# Side-chain changes in a minibinder against a Synechococcus osmotic signal transduction related protein

The target is an osmotic signal transduction related protein from Synechococcus, or possibly one domain of it.

Target sequence: MMLTNDLITSENVSKDLLKAIYDAAFMETAWDDDGDLKINEDIGCSVFISDNQEKITFLRVFRFEEGVSRADRLEFVNRINDKYSFVRAMLTTYDTLAFDHDLFIKGGISKKNLVLATRFFLSIPLDAINDCGEELVA

Starting binder sequence: SEEQRRFIIEVAAEIAVETAFDQLGLNGPESPSDAELAAKLSSPEFRAYLRERLSRNFSEEDVDEILAMI

Predicted structure:
């Protein structure tokens, strides 16, 4: 067995490295029009590396149903954040629903932990939506 | 760079084996012996599975290199 004991760190992280990890984990990936990494599994998400390379961010955005008031959107987001951990839910400046998670990597993380964290992130948004107000989300 | 590409291939090989073992249910409660692990990794069935799955995302040349690491 070929073993490298390499961690993903602020010094070695790159979009190419992350894509190779996901690709090797048999996940469907793509580059979006801006050259950013996307995971096309389950609901899907975008994967970003912070400018200072200290964290990786998972992001998935949904639309609210037409006619849902801002107050109802904010209360829904609060219900999600009150009941679920690991993800942050927010009402964006475009009045959409976003889920994100920041994975701190400065001290190093294993490649397996990256894959597991990504899959765990992907497993949450639909459960949260269905539990807290499926009728509000398009 | 060639050095970065080599690193990425080595990472891919490690992850691909781990993922395949998980998906095929080859992770038992007991650690396999070195001989048992080598036999599993060299089986034509396992290697064909890896090639099929990796070919979706990697070039044929990269898949050849990944499998050579295993």
């Amino acid at each position: 067995m070929m073993l490298t004991n390499d961690l993903i760190t602020s010094e070695n992280v790159s979009k190419d490295l992350l894509k190779a990890i996901y690709d090797a984990a048999f996940m469907e990936t793509a580059w979006d029009d801006d050259g950013d990494l996307k995971i096309n599994e389950d609901i899907g998400c975008s994967v970003f590396i912070s400018d200072n390379q200290e964290k990786i961010t998972f992001l998935r955005v949904f639309r609210f149903e037409e006619g849902v008031s801002r107050a109802d959107r904010l209360e829904f987001v609060n219900r999600i954040n009150d009941k679920y951990s690991f993800v942050r839910a927010m009402l964006t400046t475009y009045d959409t629903l976003a889920f994100d998670h920041d994975l701190f990597i400065k001290g190093g993380i294993s490649k397996k932990n990256l894959v597991l964290a990504t899959r765990f992130f992907l497993s949450i948004p639909l459960d949260a939506i269905n539990d807290c107000g499926e009728e509000l989300v398009a | 760079s060639e050095e970065q590409r080599r690193f990425i291939i080595e990472v891919a090989a490690e992850i691909a084996v781990e993922t395949a073992f998980d998906q095929l249910g080859l992770n038992g409660p007991e650690s396999p012996s070195d001989a048992e692990l080598a036999a599993k990794l060299s089986s034509p069935e396992f290697r064909a599975y890896l090639r099929e799955r990796l070919s979706r995302n990697f070039s044929e040349e990269d898949v050849d290199e990944i499998l050579a690491m295993i």

All structures and binding outcomes described here come from computation, and none has been measured.

## Design 1: p.Ile8Val

The starting binder serves as the first working design. In its first helix, Ile8, which lies against target Asp16 and Leu17, is shortened to valine. Predicted affinity decreases, and the change is dropped. Val8 only grazes target Ala20, which suggests that isoleucine's extra carbon provides the reach to Asp16 and Leu17.

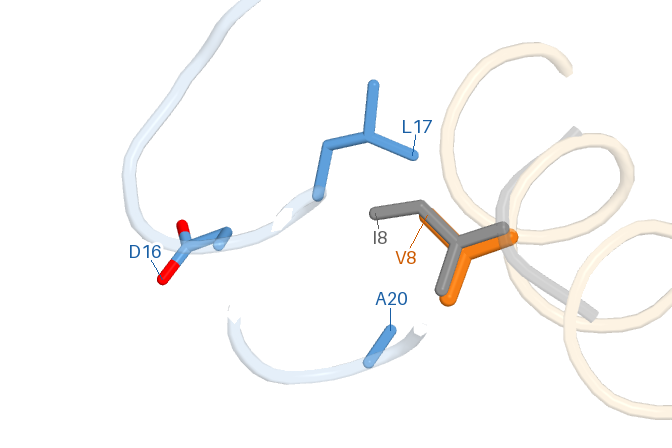
The p.Ile8Val change near target Asp16, Leu17 and Ala20, with the old side chain gray, the new one orange and target residues blue. In every panel, a dashed line is a polar contact in that particular model; the description keeps to bonds found in a majority of the models.

## Design 2: p.Asn57Leu

Leucine replaces Asn57 of helix 3, which touches target Asp23 and hydrogen-bonds to the backbone of Asp23 and Met27. This is predicted to weaken binding greatly, so asparagine stays. The variant cannot be placed reliably on the target, plausibly because a hydrocarbon side chain cannot supply those hydrogen bonds.

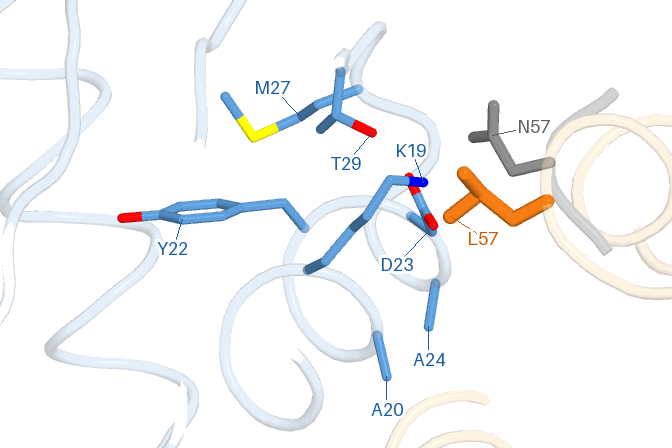
The p.Asn57Leu variant laid onto the earlier pose, near target Asp23, Ala24 and Met27.

## Design 3: p.Ile8Phe, p.Ala16Ser, p.Leu41Phe and p.Tyr49Met

Among the binder residues replaced, Ile8 touches target Asp16 and Leu17, Ala16 rests on target Phe26, Tyr49 brushes the same ring, and Leu41 in helix 2 has no persistent contact. Predicted affinity decreases sharply, and the set is discarded. No dependable binding mode emerges, and the loss cannot be assigned to any one change.

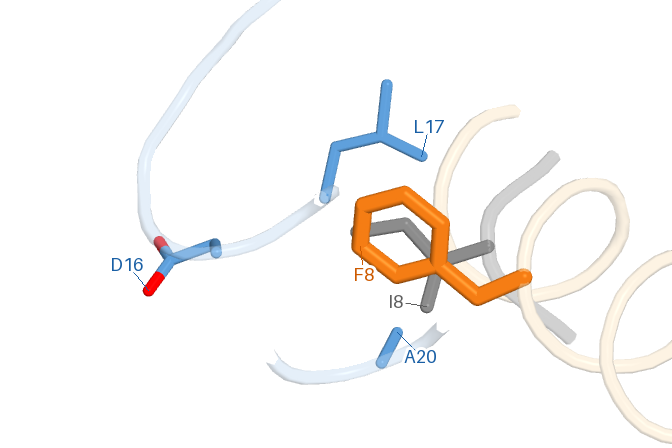
The p.Ile8Phe change beside target Asp16, Leu17 and Ala20.

## Design 4: p.Phe7Ala, p.Ile8Tyr, p.Glu14Lys and p.Asn57Asp

Before these changes, binder Phe7 and Ile8 cover target Leu17, Glu14 forms a salt bridge with target Lys111, and Asn57 bonds to the target backbone. The combination is predicted to diminish binding severely and is not kept. Its placement is uncertain. Repulsion of Lys14 by target Lys111, or of Asp57 by target Asp23, could contribute, as could lost hydrophobic packing.

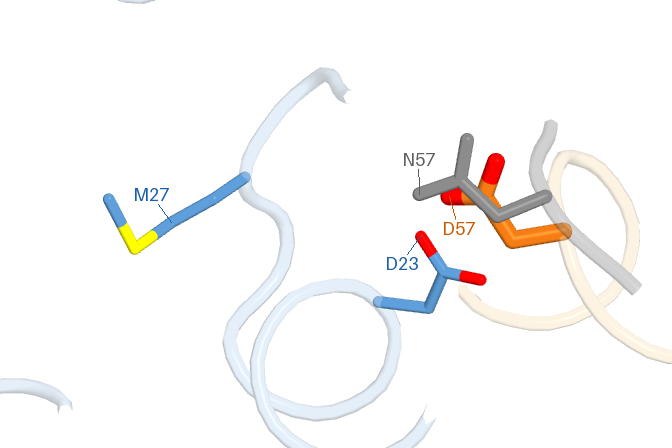
The p.Asn57Asp change beside target Asp23 and Met27.

## Design 5: p.Ile15Arg

Ile15, which sits in helix 1 against target Ala24, Ala25 and Lys111, becomes arginine. Predicted affinity decreases steeply, leaving the working design as it was. No convincing complex forms in the model. A long, positive side chain probably fits poorly against small nonpolar residues and next to a lysine.

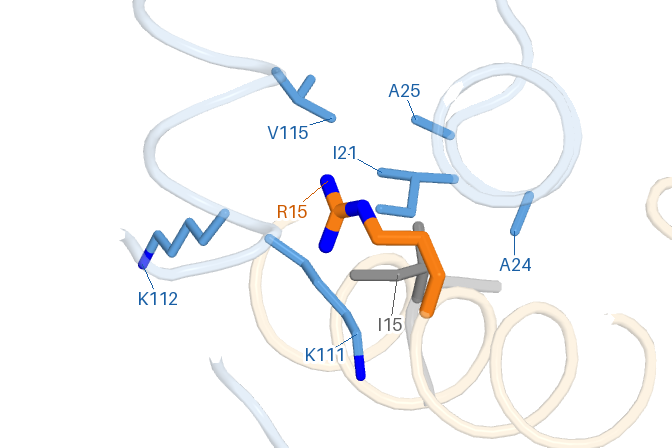
The p.Ile15Arg change among target Ile21, Ala24, Ala25 and Lys111.

## Design 6: p.Ala16Tyr

Tyrosine takes the place of Ala16, a helix 1 residue touching target Phe26. The change is predicted to weaken binding markedly and is rejected. The binder's position becomes uncertain, perhaps because a space suited to a methyl group cannot hold a ring.

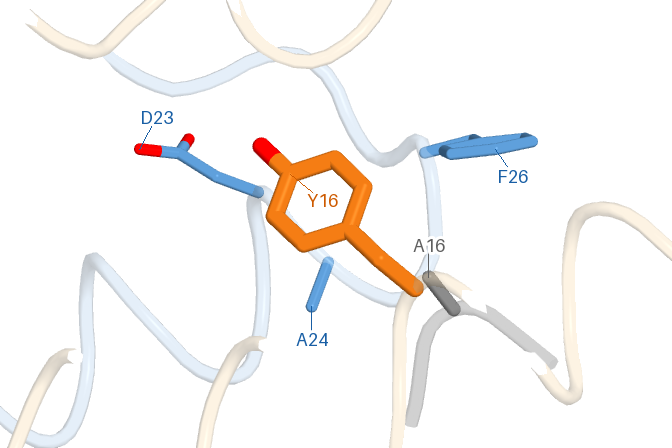
The p.Ala16Tyr change near target Asp23, Ala24 and Phe26.

## Design 7: p.Val17Pro

Binder Val17, which has no lasting target contact, becomes proline. Predicted affinity decreases greatly, and valine is retained. There is no trustworthy pose to inspect, but proline lacks the backbone hydrogen that helical bonding requires and probably distorts helix 1, which carries much of the interface.

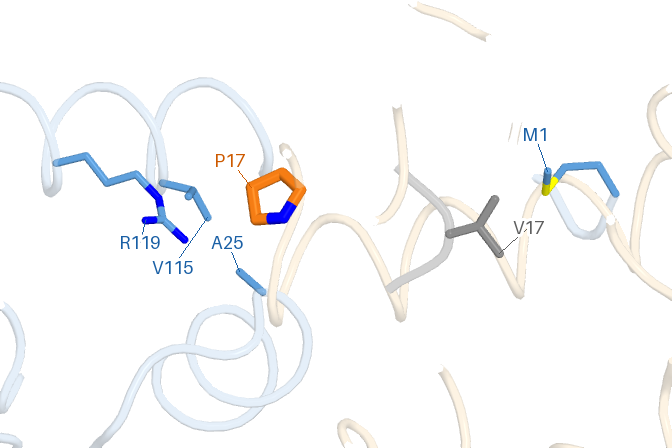
The p.Val17Pro variant laid onto the earlier pose, with target Met1, Ala25, Val115 and Arg119.

## Design 8: p.Thr19Trp

Thr19 of helix 1, in contact with target Ala25 and Phe26, is exchanged for tryptophan. This is predicted to diminish binding substantially, so it is set aside. The modelled complex is unreliable, and a likely cause is that the bulky indole holds the helix away from the target.

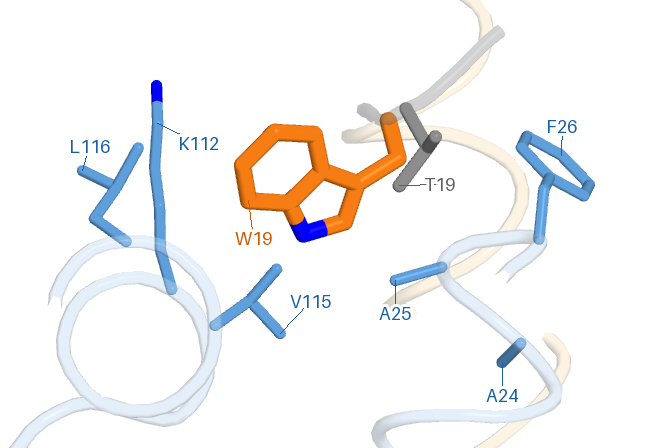
The p.Thr19Trp change near target Ala24, Ala25, Phe26 and Lys112.

## Design 9: p.Glu65Ala

Alanine replaces Glu65, a helix 4 residue without a stable target contact. Predicted affinity increases, and this becomes the working design. Ala65 makes no stable contact either, so the contacts do not explain the gain.

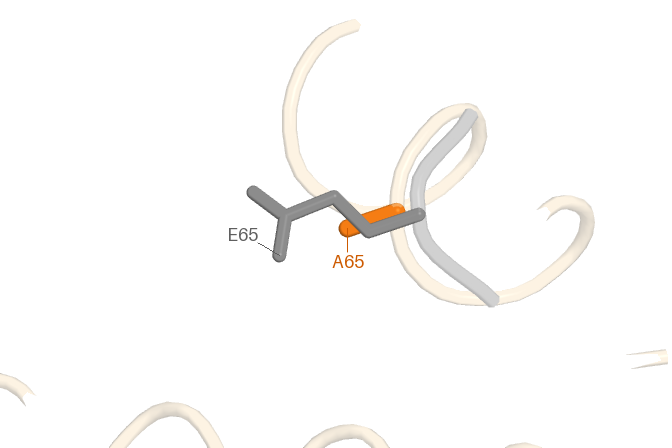
The p.Glu65Ala change, with no target residue near enough to draw.

## Design 10: p.Ile15Val

Binder Ile15, lying against target Ala24, Ala25 and Lys111, is trimmed to valine. The change is predicted to boost binding greatly and is carried forward with p.Glu65Ala. Val15 keeps those partners and adds target Ile21, while binder Phe7 gains target Asn12. The smaller, still hydrophobic side chain may let helix 1 settle more snugly, a reading consistent with the loss predicted for arginine.

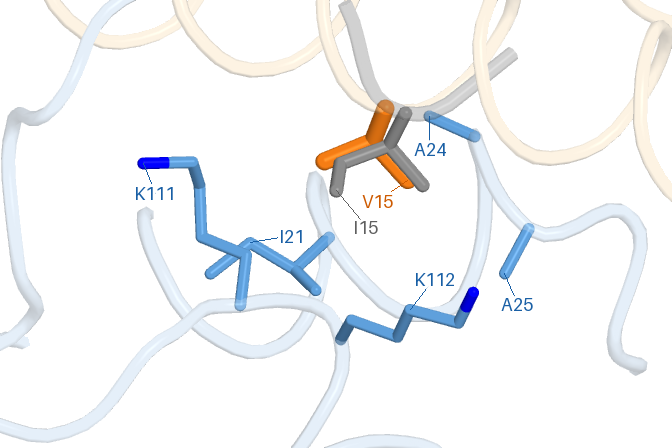
The p.Ile15Val change among target Ile21, Ala24, Ala25 and Lys111.

## Design 11: p.Glu14Asp, p.Ala20Asn, p.Leu37Lys and p.Phe58Tyr

In the working design, Glu14 touches target Leu3 and Thr4 and pairs with Lys111. Binder Ala20 meets target Phe26, loop residue Phe58 covers target Ala20, Asp23 and Ala24, and Leu37 has no regular partner. With all four replaced, predicted affinity decreases sharply, and none is kept. The binding mode is unresolved. Aspartate may be too short for the salt bridge, or the added polar groups may disturb packing, but these effects are not separated.

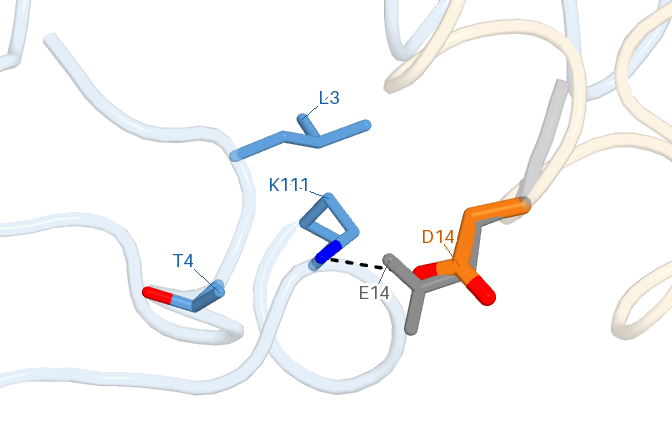
The p.Glu14Asp change beside target Leu3, Thr4 and Lys111.

## Design 12: p.Asn57Arg

Arginine replaces binder Asn57, the hydrogen-bond partner of the target backbone at Asp23 and Met27. Predicted affinity is essentially unchanged, and the working design stands. Arg57 lies along target Asp23 and Phe26, bonds to the backbone of Phe26 and Met27, and forms a salt bridge with Glu28. Binder Gln23 also reaches Phe26. Unlike leucine, arginine preserves backbone bonding, which may explain why it is tolerated, although its extra contacts bring no net gain.

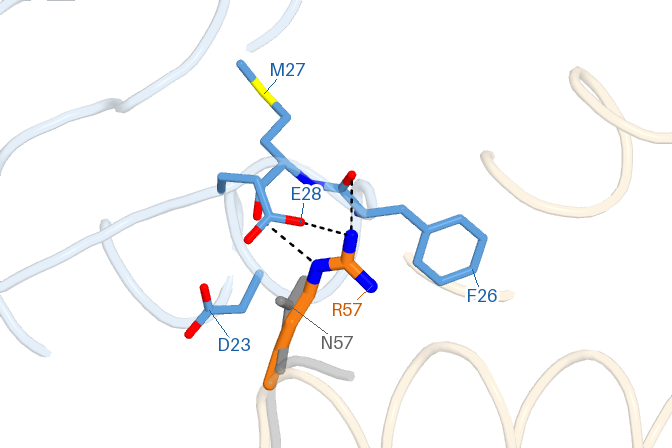
The p.Asn57Arg change with target Asp23, Phe26, Met27 and Glu28.

## Design 13: p.Leu54Phe

Leu54 of helix 3, which rests against target Phe26, becomes phenylalanine. The change is predicted to weaken binding greatly and is dropped. No well-defined complex results, possibly because the larger, rigid ring crowds the space that receives Phe26.

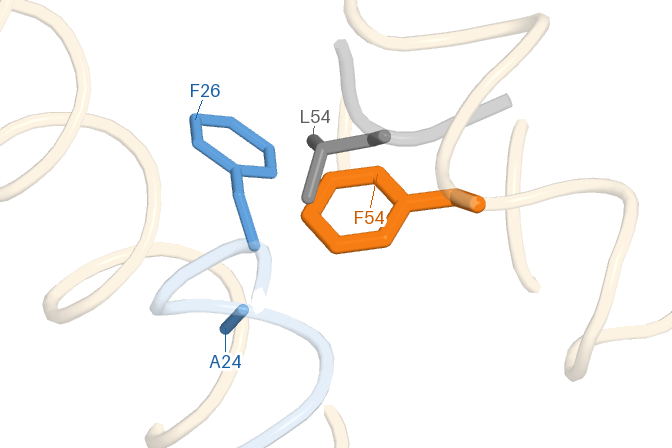
The p.Leu54Phe change near target Ala24 and Phe26.

## Design 14: p.Asn27Asp

Asn27, in a binder loop with no sustained target contact, becomes aspartate. Predicted affinity decreases steeply, so asparagine remains. Asp27 also lacks a steady partner, but the binder shifts. Its Thr19 gains a hydrogen bond to the backbone of target Ala24, and its Gln23 and Phe46 meet target Phe26. Meanwhile, binder Ala20 and Leu54 leave Phe26, and Glu18 leaves target Lys112. The added charge may act indirectly, although the contacts do not show how.

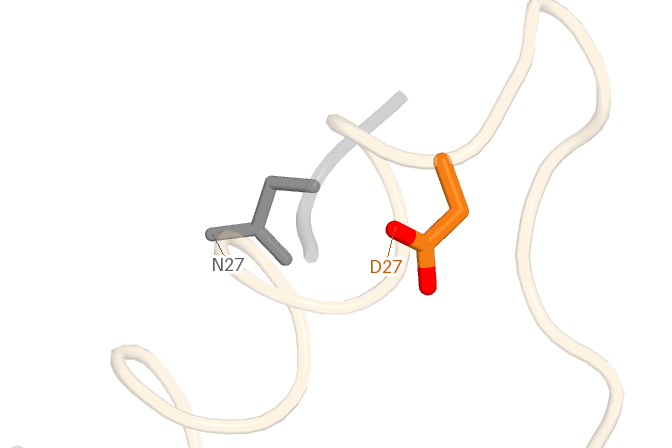
The p.Asn27Asp change, with the old binder laid onto the new pose and no target residue near enough to draw.

## Design 15: p.Ala39Glu

Glutamate replaces Ala39 in helix 2, which does not consistently touch the target. Predicted affinity stays about level, and the change is not adopted. Glu39 likewise finds no partner, which probably accounts for the tolerance.

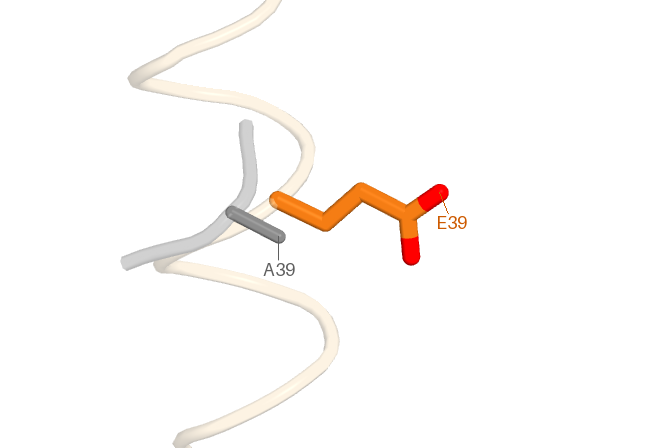
The p.Ala39Glu change, with no target residue within drawing range.

## Design 16: p.Val11Ala, p.Leu37Val, p.Arg53Gln and p.Asn57Arg

Beforehand, binder Val11 touches target Leu17, Ile21 and Lys111, Leu37 has no lasting contact, Arg53 lies on target Phe26, and Asn57 bonds to the target backbone. Together the changes are predicted to strengthen binding, and all four enter the working design.

Ala11 retains only Lys111, Val37 remains without a partner, and Gln53 stays on Phe26. Arg57 repeats the contacts seen in design 12, including the salt bridge to target Glu28. Elsewhere, binder Phe7 gains target Asp6, Glu18 forms a salt bridge with target Lys112 as Asp22 loses its own, and Thr19 bonds to the backbone of target Ala24. Binder Ala20 and Leu54 lose Phe26. A smaller residue 11 may let helix 1 adjust, but no single change can be credited, and p.Asn57Arg alone is neutral.

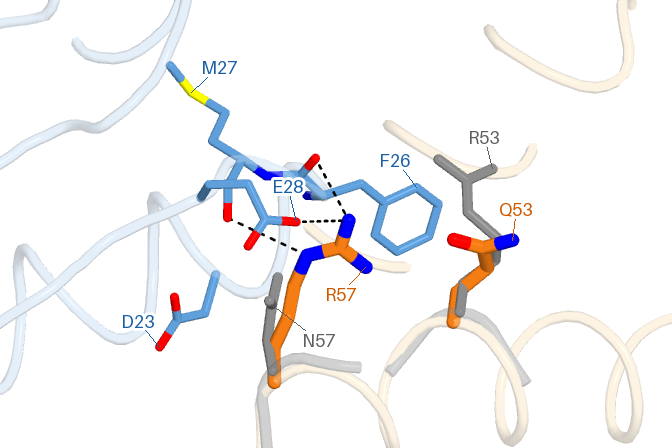
The p.Asn57Arg and p.Arg53Gln changes with target Asp23, Phe26, Met27 and Glu28.

## Design 17: p.Gln53His

Gln53, which contacts target Phe26 from helix 3, becomes histidine. Predicted affinity hardly moves, so glutamine stays. His53 lies against the same ring, suggesting that several polar side chains can provide this contact.

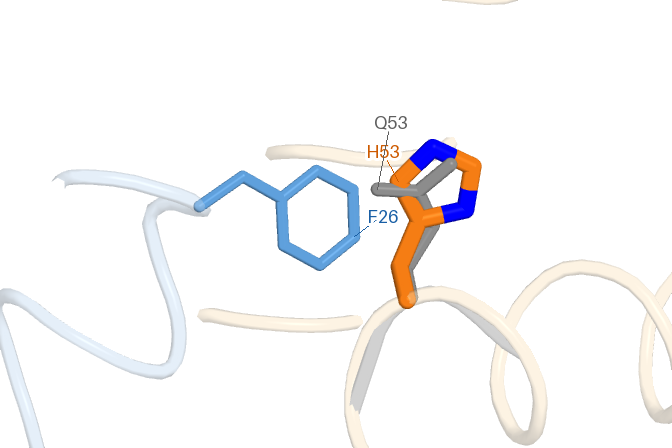
The p.Gln53His change beside target Phe26.

## Design 18: p.Ala11Tyr

Tyrosine replaces binder Ala11, which touches target Lys111. This is predicted to diminish binding severely and is discarded. The variant has no reliable placement. Since valine and alanine are both accommodated here, tyrosine is probably too large.

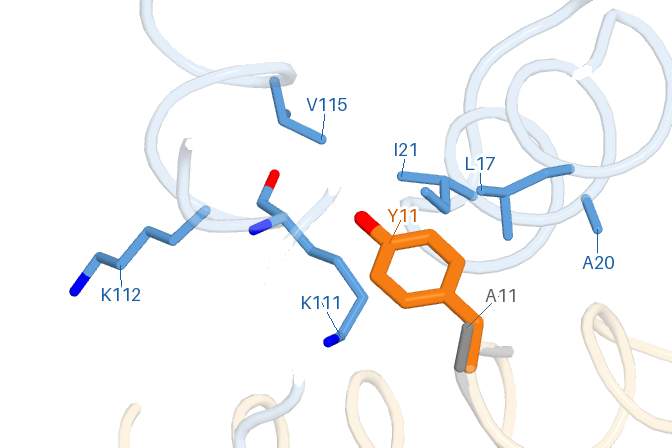
The p.Ala11Tyr variant laid onto the earlier pose, near target Leu17, Ile21 and Lys111.

## Design 19: p.Ala16Tyr

Binder Ala16, now only skimming target Ala24 and Phe26, is changed to tyrosine in the current background. Predicted affinity decreases greatly, and alanine is kept. As in design 6, the complex is poorly defined, suggesting that a light contact does not imply room for a ring.

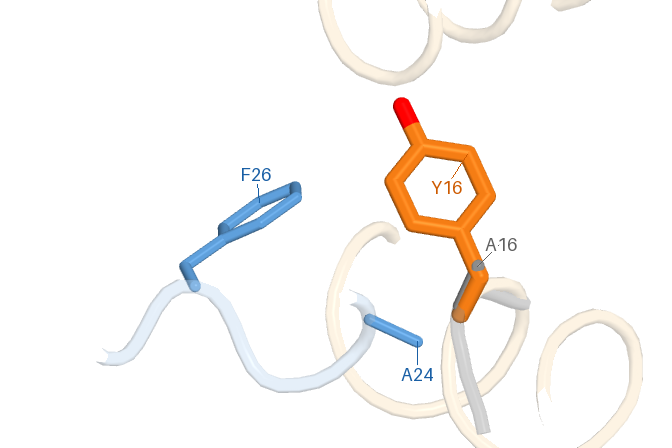
The p.Ala16Tyr change beside target Ala24 and Phe26.

## The final design and what the target favors

The best binder is design 16, which carries p.Val11Ala, p.Ile15Val, p.Leu37Val, p.Arg53Gln, p.Asn57Arg and p.Glu65Ala. Its predicted affinity is far above that of the starting binder, and its interface is modelled with confidence.

Final binder sequence: SEEQRRFIIEAAAEVAVETAFDQLGLNGPESPSDAEVAAKLSSPEFRAYLREQLSRRFSEEDVDAILAMI

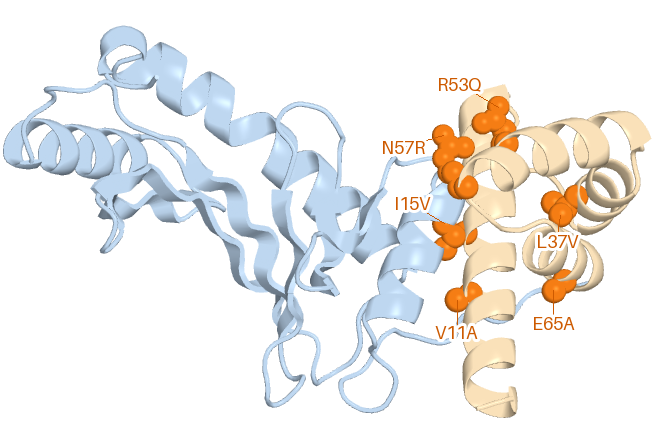
The whole final complex, with the target pale blue, the binder pale orange and side chains that differ from the start as orange spheres.

The predictions favor an unbroken first helix with a closely fitting nonpolar face. Large hydrophobic residues at binder positions 7 and 8 cover target Leu17, while positions 11, 15, 16 and 19 suit compact side chains. Valine at 15, against target Ile21, Ala24, Ala25 and Lys111, gives the clearest individual gain. Alongside this face, binder Glu14 and Glu18 pair with target Lys111 and Lys112.

Target Phe26 is surrounded by binder Thr19, Gln23, Tyr49, Leu50, Gln53 and Arg57, while binder Phe58 covers target Ala20, Asp23 and Ala24 nearby. Position 53 accepts glutamine or histidine, and position 57 favors a side chain that can hydrogen-bond to the target backbone, as asparagine and arginine do.

The predictions argue against aromatic bulk at binder positions 11, 16, 19 and 54, arginine at 15, valine at 8 and leucine at 57. They also disfavor proline at 17 and aspartate at 27, even though the original residues there make no steady contact with the target.